# Mutating a nanobody against a bacterial helix-turn-helix protein

The target was a helix-turn-helix protein from Enterobacterales, possibly one domain of a longer chain: MNLCDYLKLNNISQSDYALAAGVSQGFVSQVISGRYKPKGRNAIRWAEATNWNVTPHELNSDDYPNITDGIPKNQSVA

The starting binder was a nanobody (VHH): DVQLQASGGGSVQAGGSLRLSCVASQNIDTFLLMGWYRQVPGSQRERVALITKKGTDYAGSVEGRFTISRDNAKNSIYLQMNNLKPEDSAVYYCRAVGGTSYWGQGTQVTVSS

The predicted pose of the binder on its target:
Amino acid sequence: MNLCDYLKLNNISQSDYALAAGVSQGFVSQVISGRYKPKGRNAIRWAEATNWNVTPHELNSDDYPNITDGIPKNQSVA
Amino acid sequence: DVQLQASGGGSVQAGGSLRLSCVASQNIDTFLLMGWYRQVPGSQRERVALITKKGTDYAGSVEGRFTISRDNAKNSIYLQMNNLKPEDSAVYYCRAVGGTSYWGQGTQVTVSS
């Protein structure tokens, strides 16, 4: 899901997310409005903060063109 | 499913202290954030304190009196409530946010003057 939908689903503010991700609220607002995309490793950090419920692809499809790009493989081998 | 077990509520006189505990059924490092909320009958649930791996935030009405903390080894968060006032009386809820929000059962805090 995109970041805006994630915040709405969980009823958390942009400032609460910013605290958890270690970024400014202003930058969160700009990402949600579509003005800016987190680049490179920053998109990974933003996605990791959501435990990958928001993916690097959903944050920056230019840097992460495939849906699973930048997500660690969560392997559970039977 | 994530389960949250809140405890530590009770009755105290104004100026007293209580410590709330919330135990999660999984590693709390996997959550975006955890926190404490409170609700009095007829009102909306309000945020009291928030904790993340990066920092904490408090409602202005409790700042300087309440302290939120976490213990990853026990999968727990705590709320130390000092200098309690009658307006702090409420049901307190623990929350964790991951892929969705999880809520514990409420624990009653009653502060008498």

Residues are numbered sequentially along each chain, without an antibody numbering scheme. All structures and binding outcomes here were computed rather than measured.

The site lay mostly on the target's helices. Tyr6, Tyr17, Ala20 and Ala49 formed a largely hydrophobic patch around Leu32 of the nanobody's CDR1 loop. CDR2 rested against target Asp16, Leu19 and Ala20, and framework Arg47 made a salt bridge with Asp16. CDR3 lay against target Ile12 and hydrogen-bonded to Tyr6 and Asn10.

Each trial mutated the working design, meaning the best sequence up to that point, and was compared with it.

## Trial 1: L32V

L32V, in CDR1, was predicted to impair binding severely. Leucine had nestled against target Tyr6, Tyr17, Ala20 and Ala49, whereas the valine variant could not be placed reliably on the target. Valine is shorter and branches closer to the backbone, so it probably could not fill the same space.

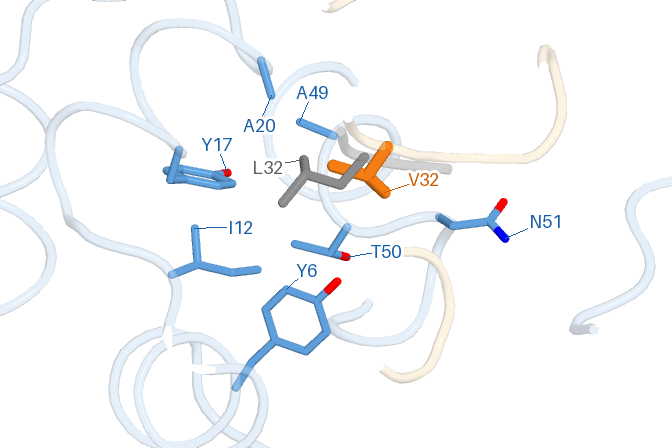
L32V, with the old side chain in gray, the new one in orange, and target residues including Tyr6, Tyr17, Ala20 and Ala49 in blue. Only one of the repeated predictions is pictured each time, with dashes for its possible hydrogen bonds; a bond that most other predictions lack is treated as absent in the text.

## Trial 2: T52N

With T52N in CDR2, the nanobody was far less likely to bind, by the model. Threonine had rested on target Leu19 and Ala20, and no convincing complex emerged with asparagine. Its longer, more polar side chain may be a poor match for these nonpolar neighbors.

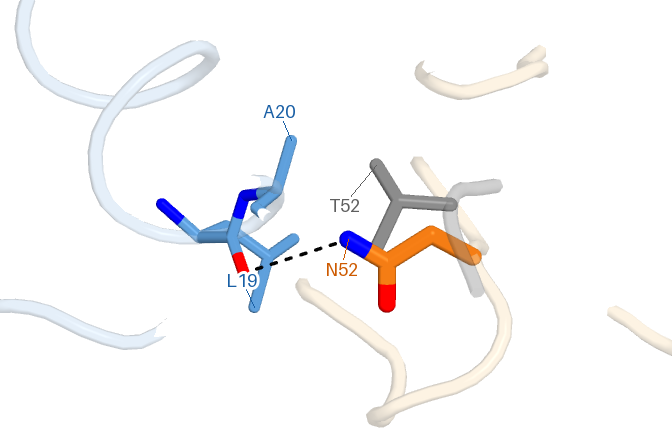
T52N beside target Leu19 and Ala20.

## Trial 3: L33W

The predicted effect of L33W, in CDR1, was strongly negative. Leucine had only grazed target Ile12 and Asp16, yet tryptophan left the binding arrangement uncertain. Those faint contacts hardly explain the loss, though the large ring may have crowded the interface or disturbed the loop.

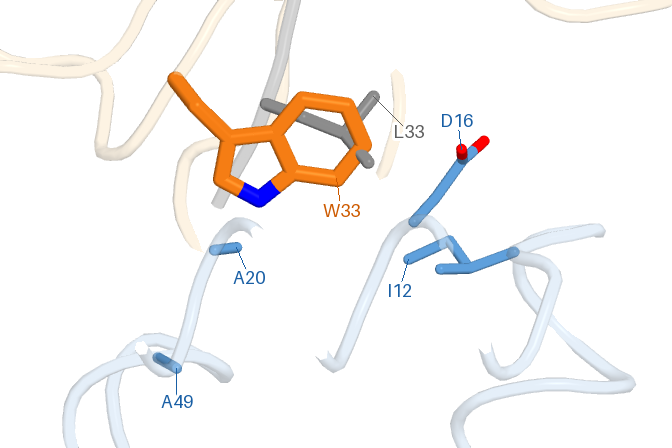
L33W with target Ile12, Asp16, Ala20 and Ala49.

## Trial 4: T52S

T52S was expected to reduce affinity, though less drastically than T52N. The model gave no dependable placement for this variant. Serine keeps threonine's hydroxyl but lacks its methyl group, which plausibly contributed to the fit against target Leu19 and Ala20.

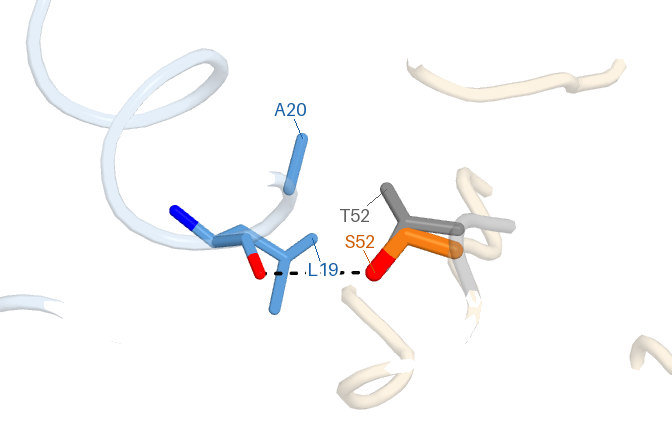
T52S next to target Leu19 and Ala20.

## Trial 5: T52A

The T52A variant was predicted to bind much worse. Where threonine had met target Leu19 and Ala20, no contacts could be assigned with confidence. Alanine lacks the hydroxyl as well as the branch, and its poorer showing than serine suggests that the hydroxyl mattered. The starting sequence remained the working design.

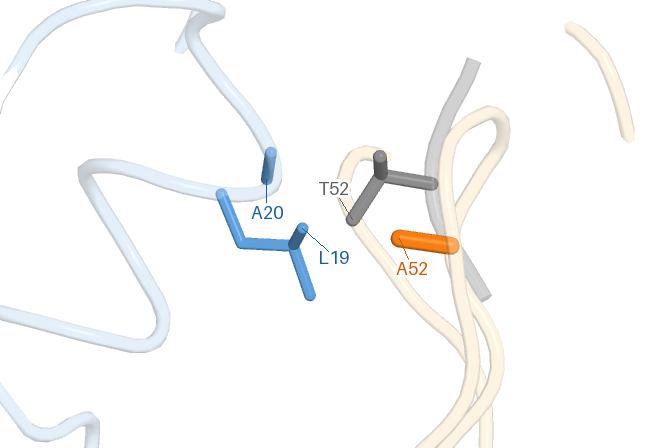
T52A alongside target Leu19 and Ala20.

## Trial 6: S101T

S101T, in CDR3, was predicted to improve binding greatly. Serine had made a backbone hydrogen bond to target Asn10. Threonine kept it and added a second through its side chain. Both residues carry a hydroxyl, so threonine's extra methyl may have helped to hold that group in a useful orientation. The mutation joined the working design.

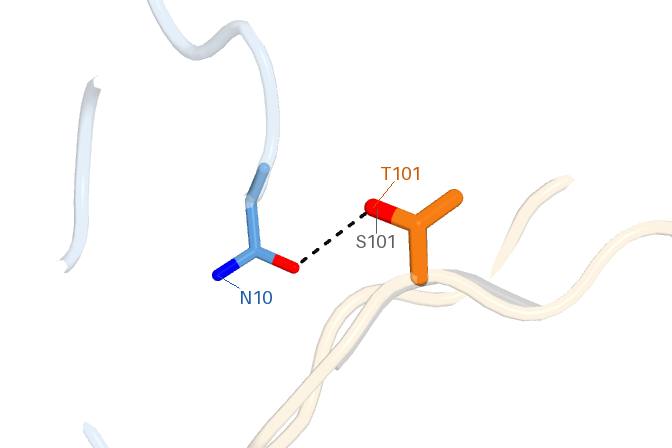
S101T beside target Asn10.

## Trial 7: T30S

With T30S in CDR1, the nanobody was predicted to bind worse. Threonine and serine both only brushed target Asn51, so the contacts did not explain the difference. Thr30 stayed.

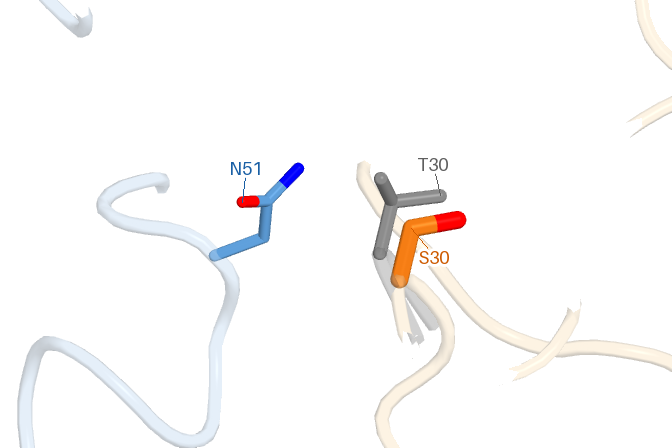
T30S near target Asn51.

## Trial 8: D57K

D57K, in CDR2, was expected to enhance affinity. Aspartate had scarcely reached target Leu19. Lysine lay against that residue, hydrogen-bonded to Ser15 and formed a salt bridge with Asp16. Nearby, binder Lys54 gained contact with target Gly22.

Replacing a short, negative side chain with a long, positive one likely suited the acidic Asp16, while lysine's hydrocarbon stem offered a surface for Leu19. D57K was carried forward with S101T.

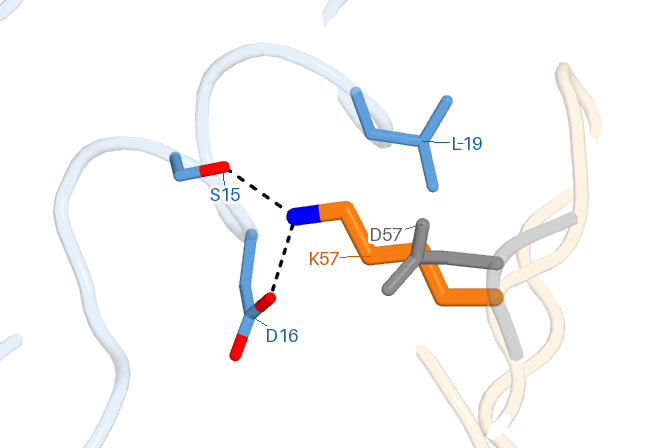
D57K with target Ser15, Asp16 and Leu19.

## Trial 9: G99R

The predicted effect of G99R, in CDR3, was positive. Glycine had made only glancing contact with target Met1, Tyr6, Leu9, Asn10 and Asn53. Arginine settled against Asn53 and made a backbone hydrogen bond to Asn10, although binder Leu32 lost its contact with Tyr6.

No salt bridge appeared, so the benefit may have come from arginine's reach and a shift in the loop more than from its charge. G99R entered the working design.

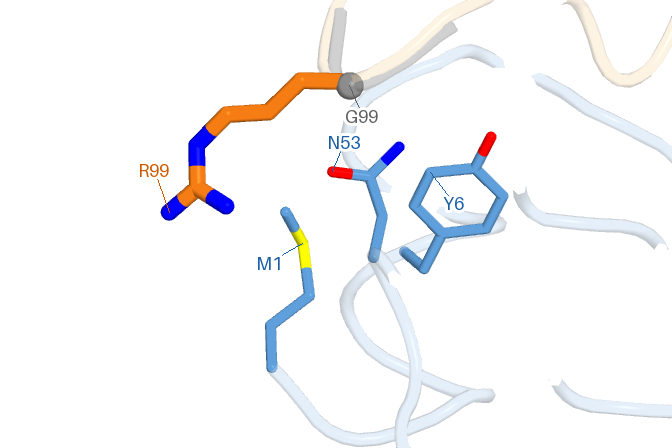
G99R among target Met1, Tyr6 and Asn53.

## Trial 10: K54Q

K54Q, in CDR2, left predicted binding about the same. Lysine had leaned on target Gly22, and glutamine leaned on Leu19 instead. One contact apparently made up for the other, and the positive charge seemed dispensable. The working design kept Lys54.

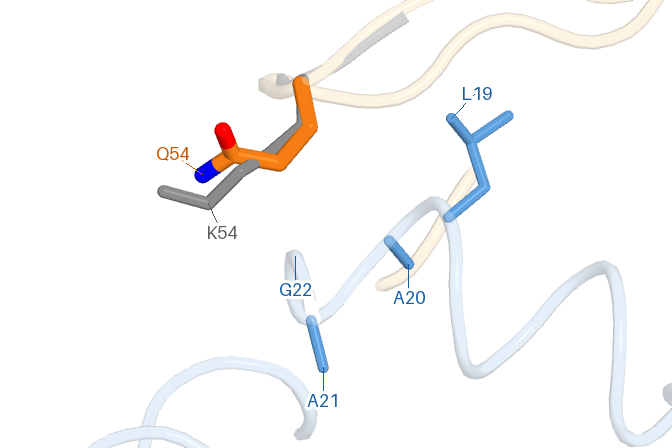
K54Q with target Leu19, Ala20, Ala21 and Gly22.

## Trial 11: L32W

L32W made the nanobody much less likely to bind, by the model. Leucine by then sat against target Ile12, Tyr17, Ala20 and Ala49. Tryptophan retained these partners, reached Tyr6, Thr50 and Asn51, and hydrogen-bonded to Tyr6. Binder Thr30 and Gly98 gained backbone hydrogen bonds to target Asn51 and Asn53, respectively, and binder Lys54 met Ala20.

However, binder Lys57 came off target Leu19, and Arg99 lost both its bond to Asn10 and its contact with Asn53. The bulky ring probably forced a rearrangement that cost more than the new contacts returned. Leu32 was retained.

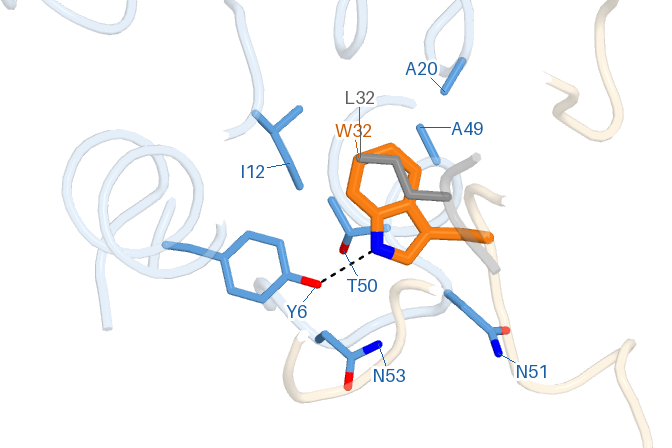
L32W amid target residues including Tyr6, Ile12, Ala20, Ala49, Thr50 and Asn51.

## Trial 12: T56L

The predicted effect of T56L, in CDR2, was roughly neutral. Like threonine, leucine only skimmed target Leu19, so its extra hydrophobic surface apparently went unused. The mutation was not kept.

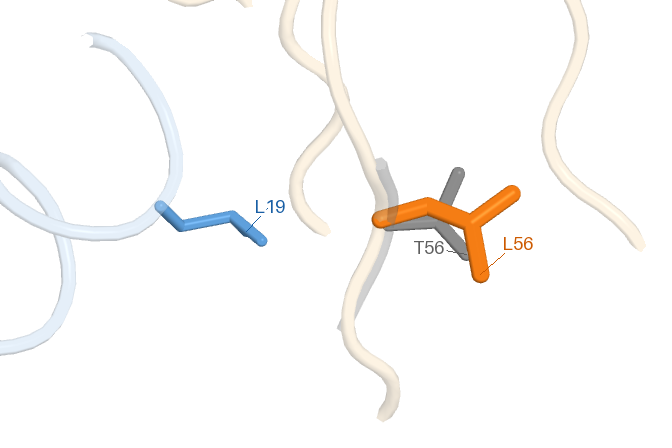
T56L near target Leu19.

## Trial 13: T101Y

T101Y was expected to reduce affinity sharply. Tyrosine lay against target Asn10 and preserved the backbone hydrogen bond, but the side-chain bond disappeared. Binder Arg99 also lost its bond to Asn10, and Leu32 its contact with target Ile12. Tyrosine's hydroxyl sits at the far end of a ring, presumably too distant to stand in for threonine's. Thr101 stayed.

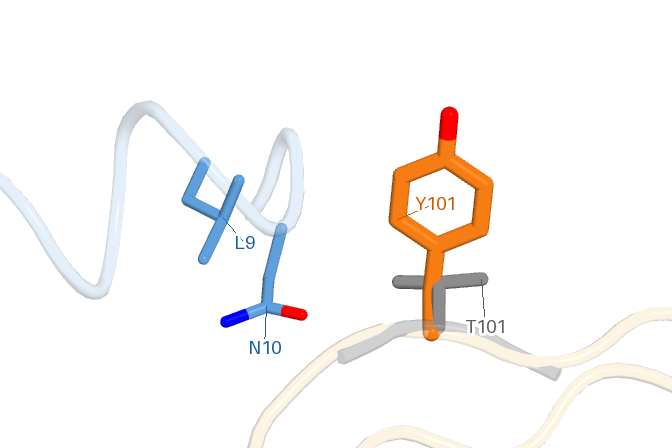
T101Y with target Leu9 and Asn10.

## Trial 14: T52I

With T52I, the nanobody was predicted to bind far worse. Isoleucine touched target Leu19 and Ala20 just as threonine had, so the contacts alone gave no explanation. Together with the asparagine, serine and alanine results, this suggested a need for both threonine's compact shape and its hydroxyl, although no hydrogen bond to the target was seen there. Thr52 was retained.

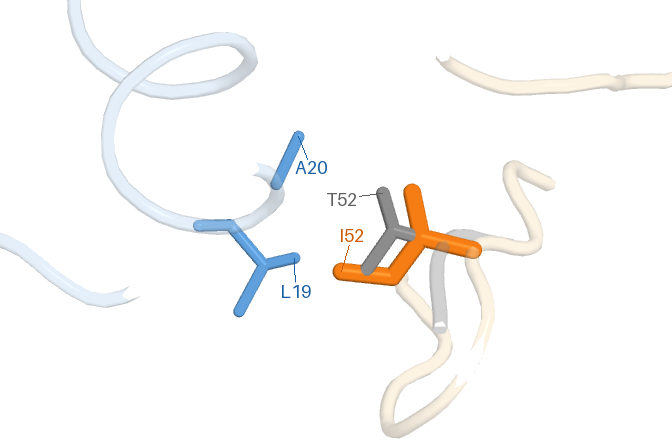
T52I beside target Leu19 and Ala20.

## Trial 15: T30Y

T30Y left the nanobody about as likely to bind, by the model. In the working design, Thr30 had come to rest against target Asn51. Tyrosine did the same, with no new partner for its ring, and was not adopted.

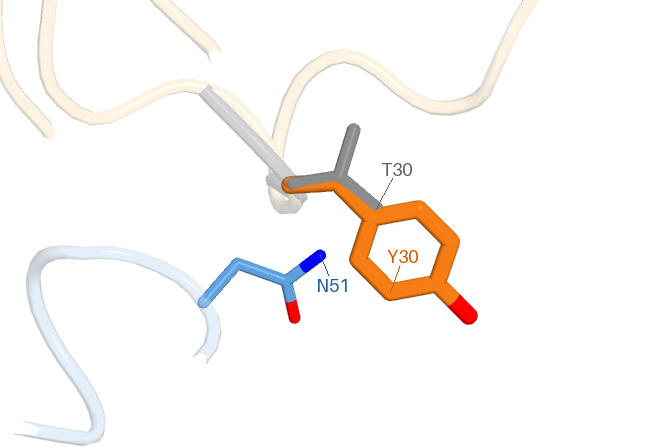
T30Y next to target Asn51.

## Trial 16: T30R

Expected affinity was essentially unchanged by T30R. Arginine, like threonine, lay against target Asn51 and made no salt bridge. The position seemed to have room for large side chains without rewarding them, and Thr30 stayed.

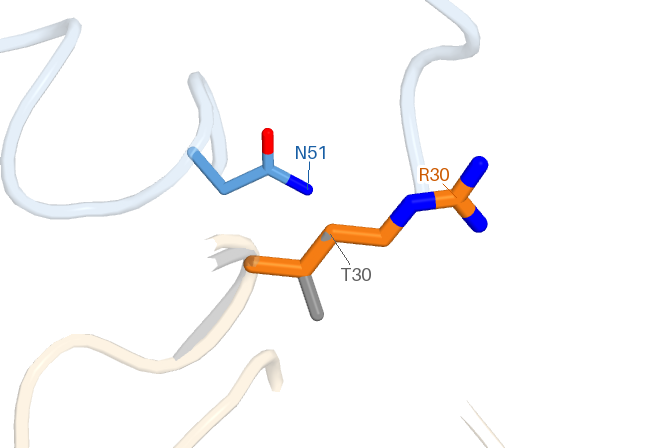
T30R alongside target Asn51.

## Trial 17: T101V

The predicted effect of T101V was strongly negative. Valine still touched target Asn10, but both of threonine's hydrogen bonds to it vanished, as did the backbone bond from binder Arg99. Valine has nearly the same shape as threonine, with a methyl in place of the hydroxyl, so that hydroxyl probably supported the surrounding bonds as well as its own. The mutation was discarded.

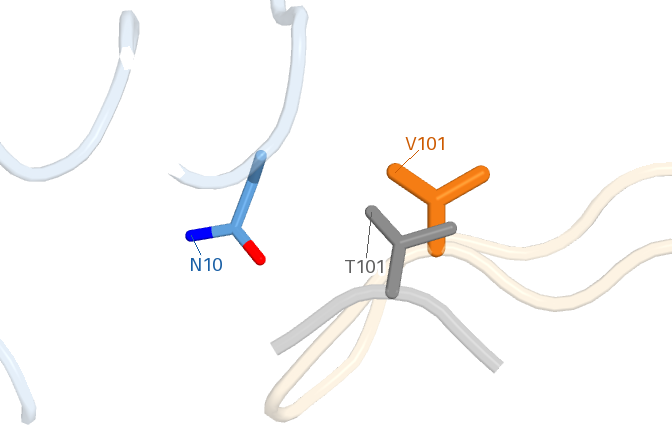
T101V beside target Asn10.

## Trial 18: G98V

G98V, in CDR3, was predicted to impair binding greatly. Glycine had made a backbone hydrogen bond to target Tyr6, and with valine the model settled on no reliable complex. Glycine fits tight spaces and adopts backbone angles that valine disfavors, and either property could have mattered here. Gly98 was kept.

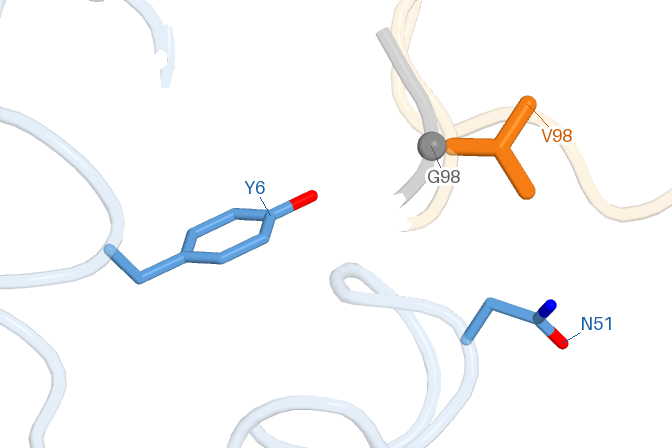
G98V with target Tyr6 and Asn51.

## The final design: D57K, G99R and S101T

The best design carried these three mutations and was predicted to bind far better than the starting nanobody, with a confidently modelled interface.

Its sequence was: DVQLQASGGGSVQAGGSLRLSCVASQNIDTFLLMGWYRQVPGSQRERVALITKKGTKYAGSVEGRFTISRDNAKNSIYLQMNNLKPEDSAVYYCRAVGRTTYWGQGTQVTVSS

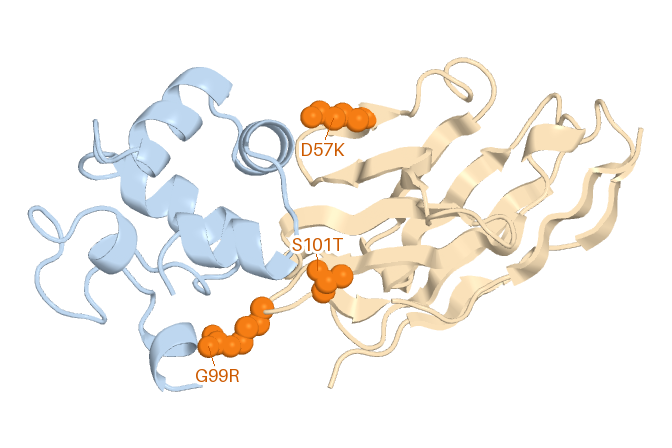
The whole final complex, with the target in pale blue, the binder in pale orange, and the side chains changed by D57K, G99R and S101T as orange spheres.

## What this target wants from a binder

The predictions favored a cluster of hydrogen bonds between CDR3 and target Asn10. Binder Arg95 bonded to its backbone, Arg99 and Thr101 added further bonds, and Val97 lay against it and Ile12. Threonine was the best residue tried at 101, probably for its well-placed hydroxyl. Arginine was preferred to glycine at 99, while glycine was preferred to valine at 98, next to target Tyr6.

Around target Asp16, the model favored long, positive side chains. Binder Arg47 and Lys57 both formed salt bridges there, with Leu50 resting alongside, although only position 57 was tested.

The nonpolar surfaces appeared to need a precise fit: leucine at binder position 32 against target Ile12, Tyr17, Ala20 and Ala49, and threonine at 52 against Leu19 and Ala20. Binder positions 30, 54 and 56 accepted substitutions without gain, except that serine at 30 was unfavorable.

The changes to avoid, according to the predictions, were shrinking or enlarging binder Leu32, replacing Thr52, adding bulk at 33 or 98, and removing or displacing the hydroxyl at 101.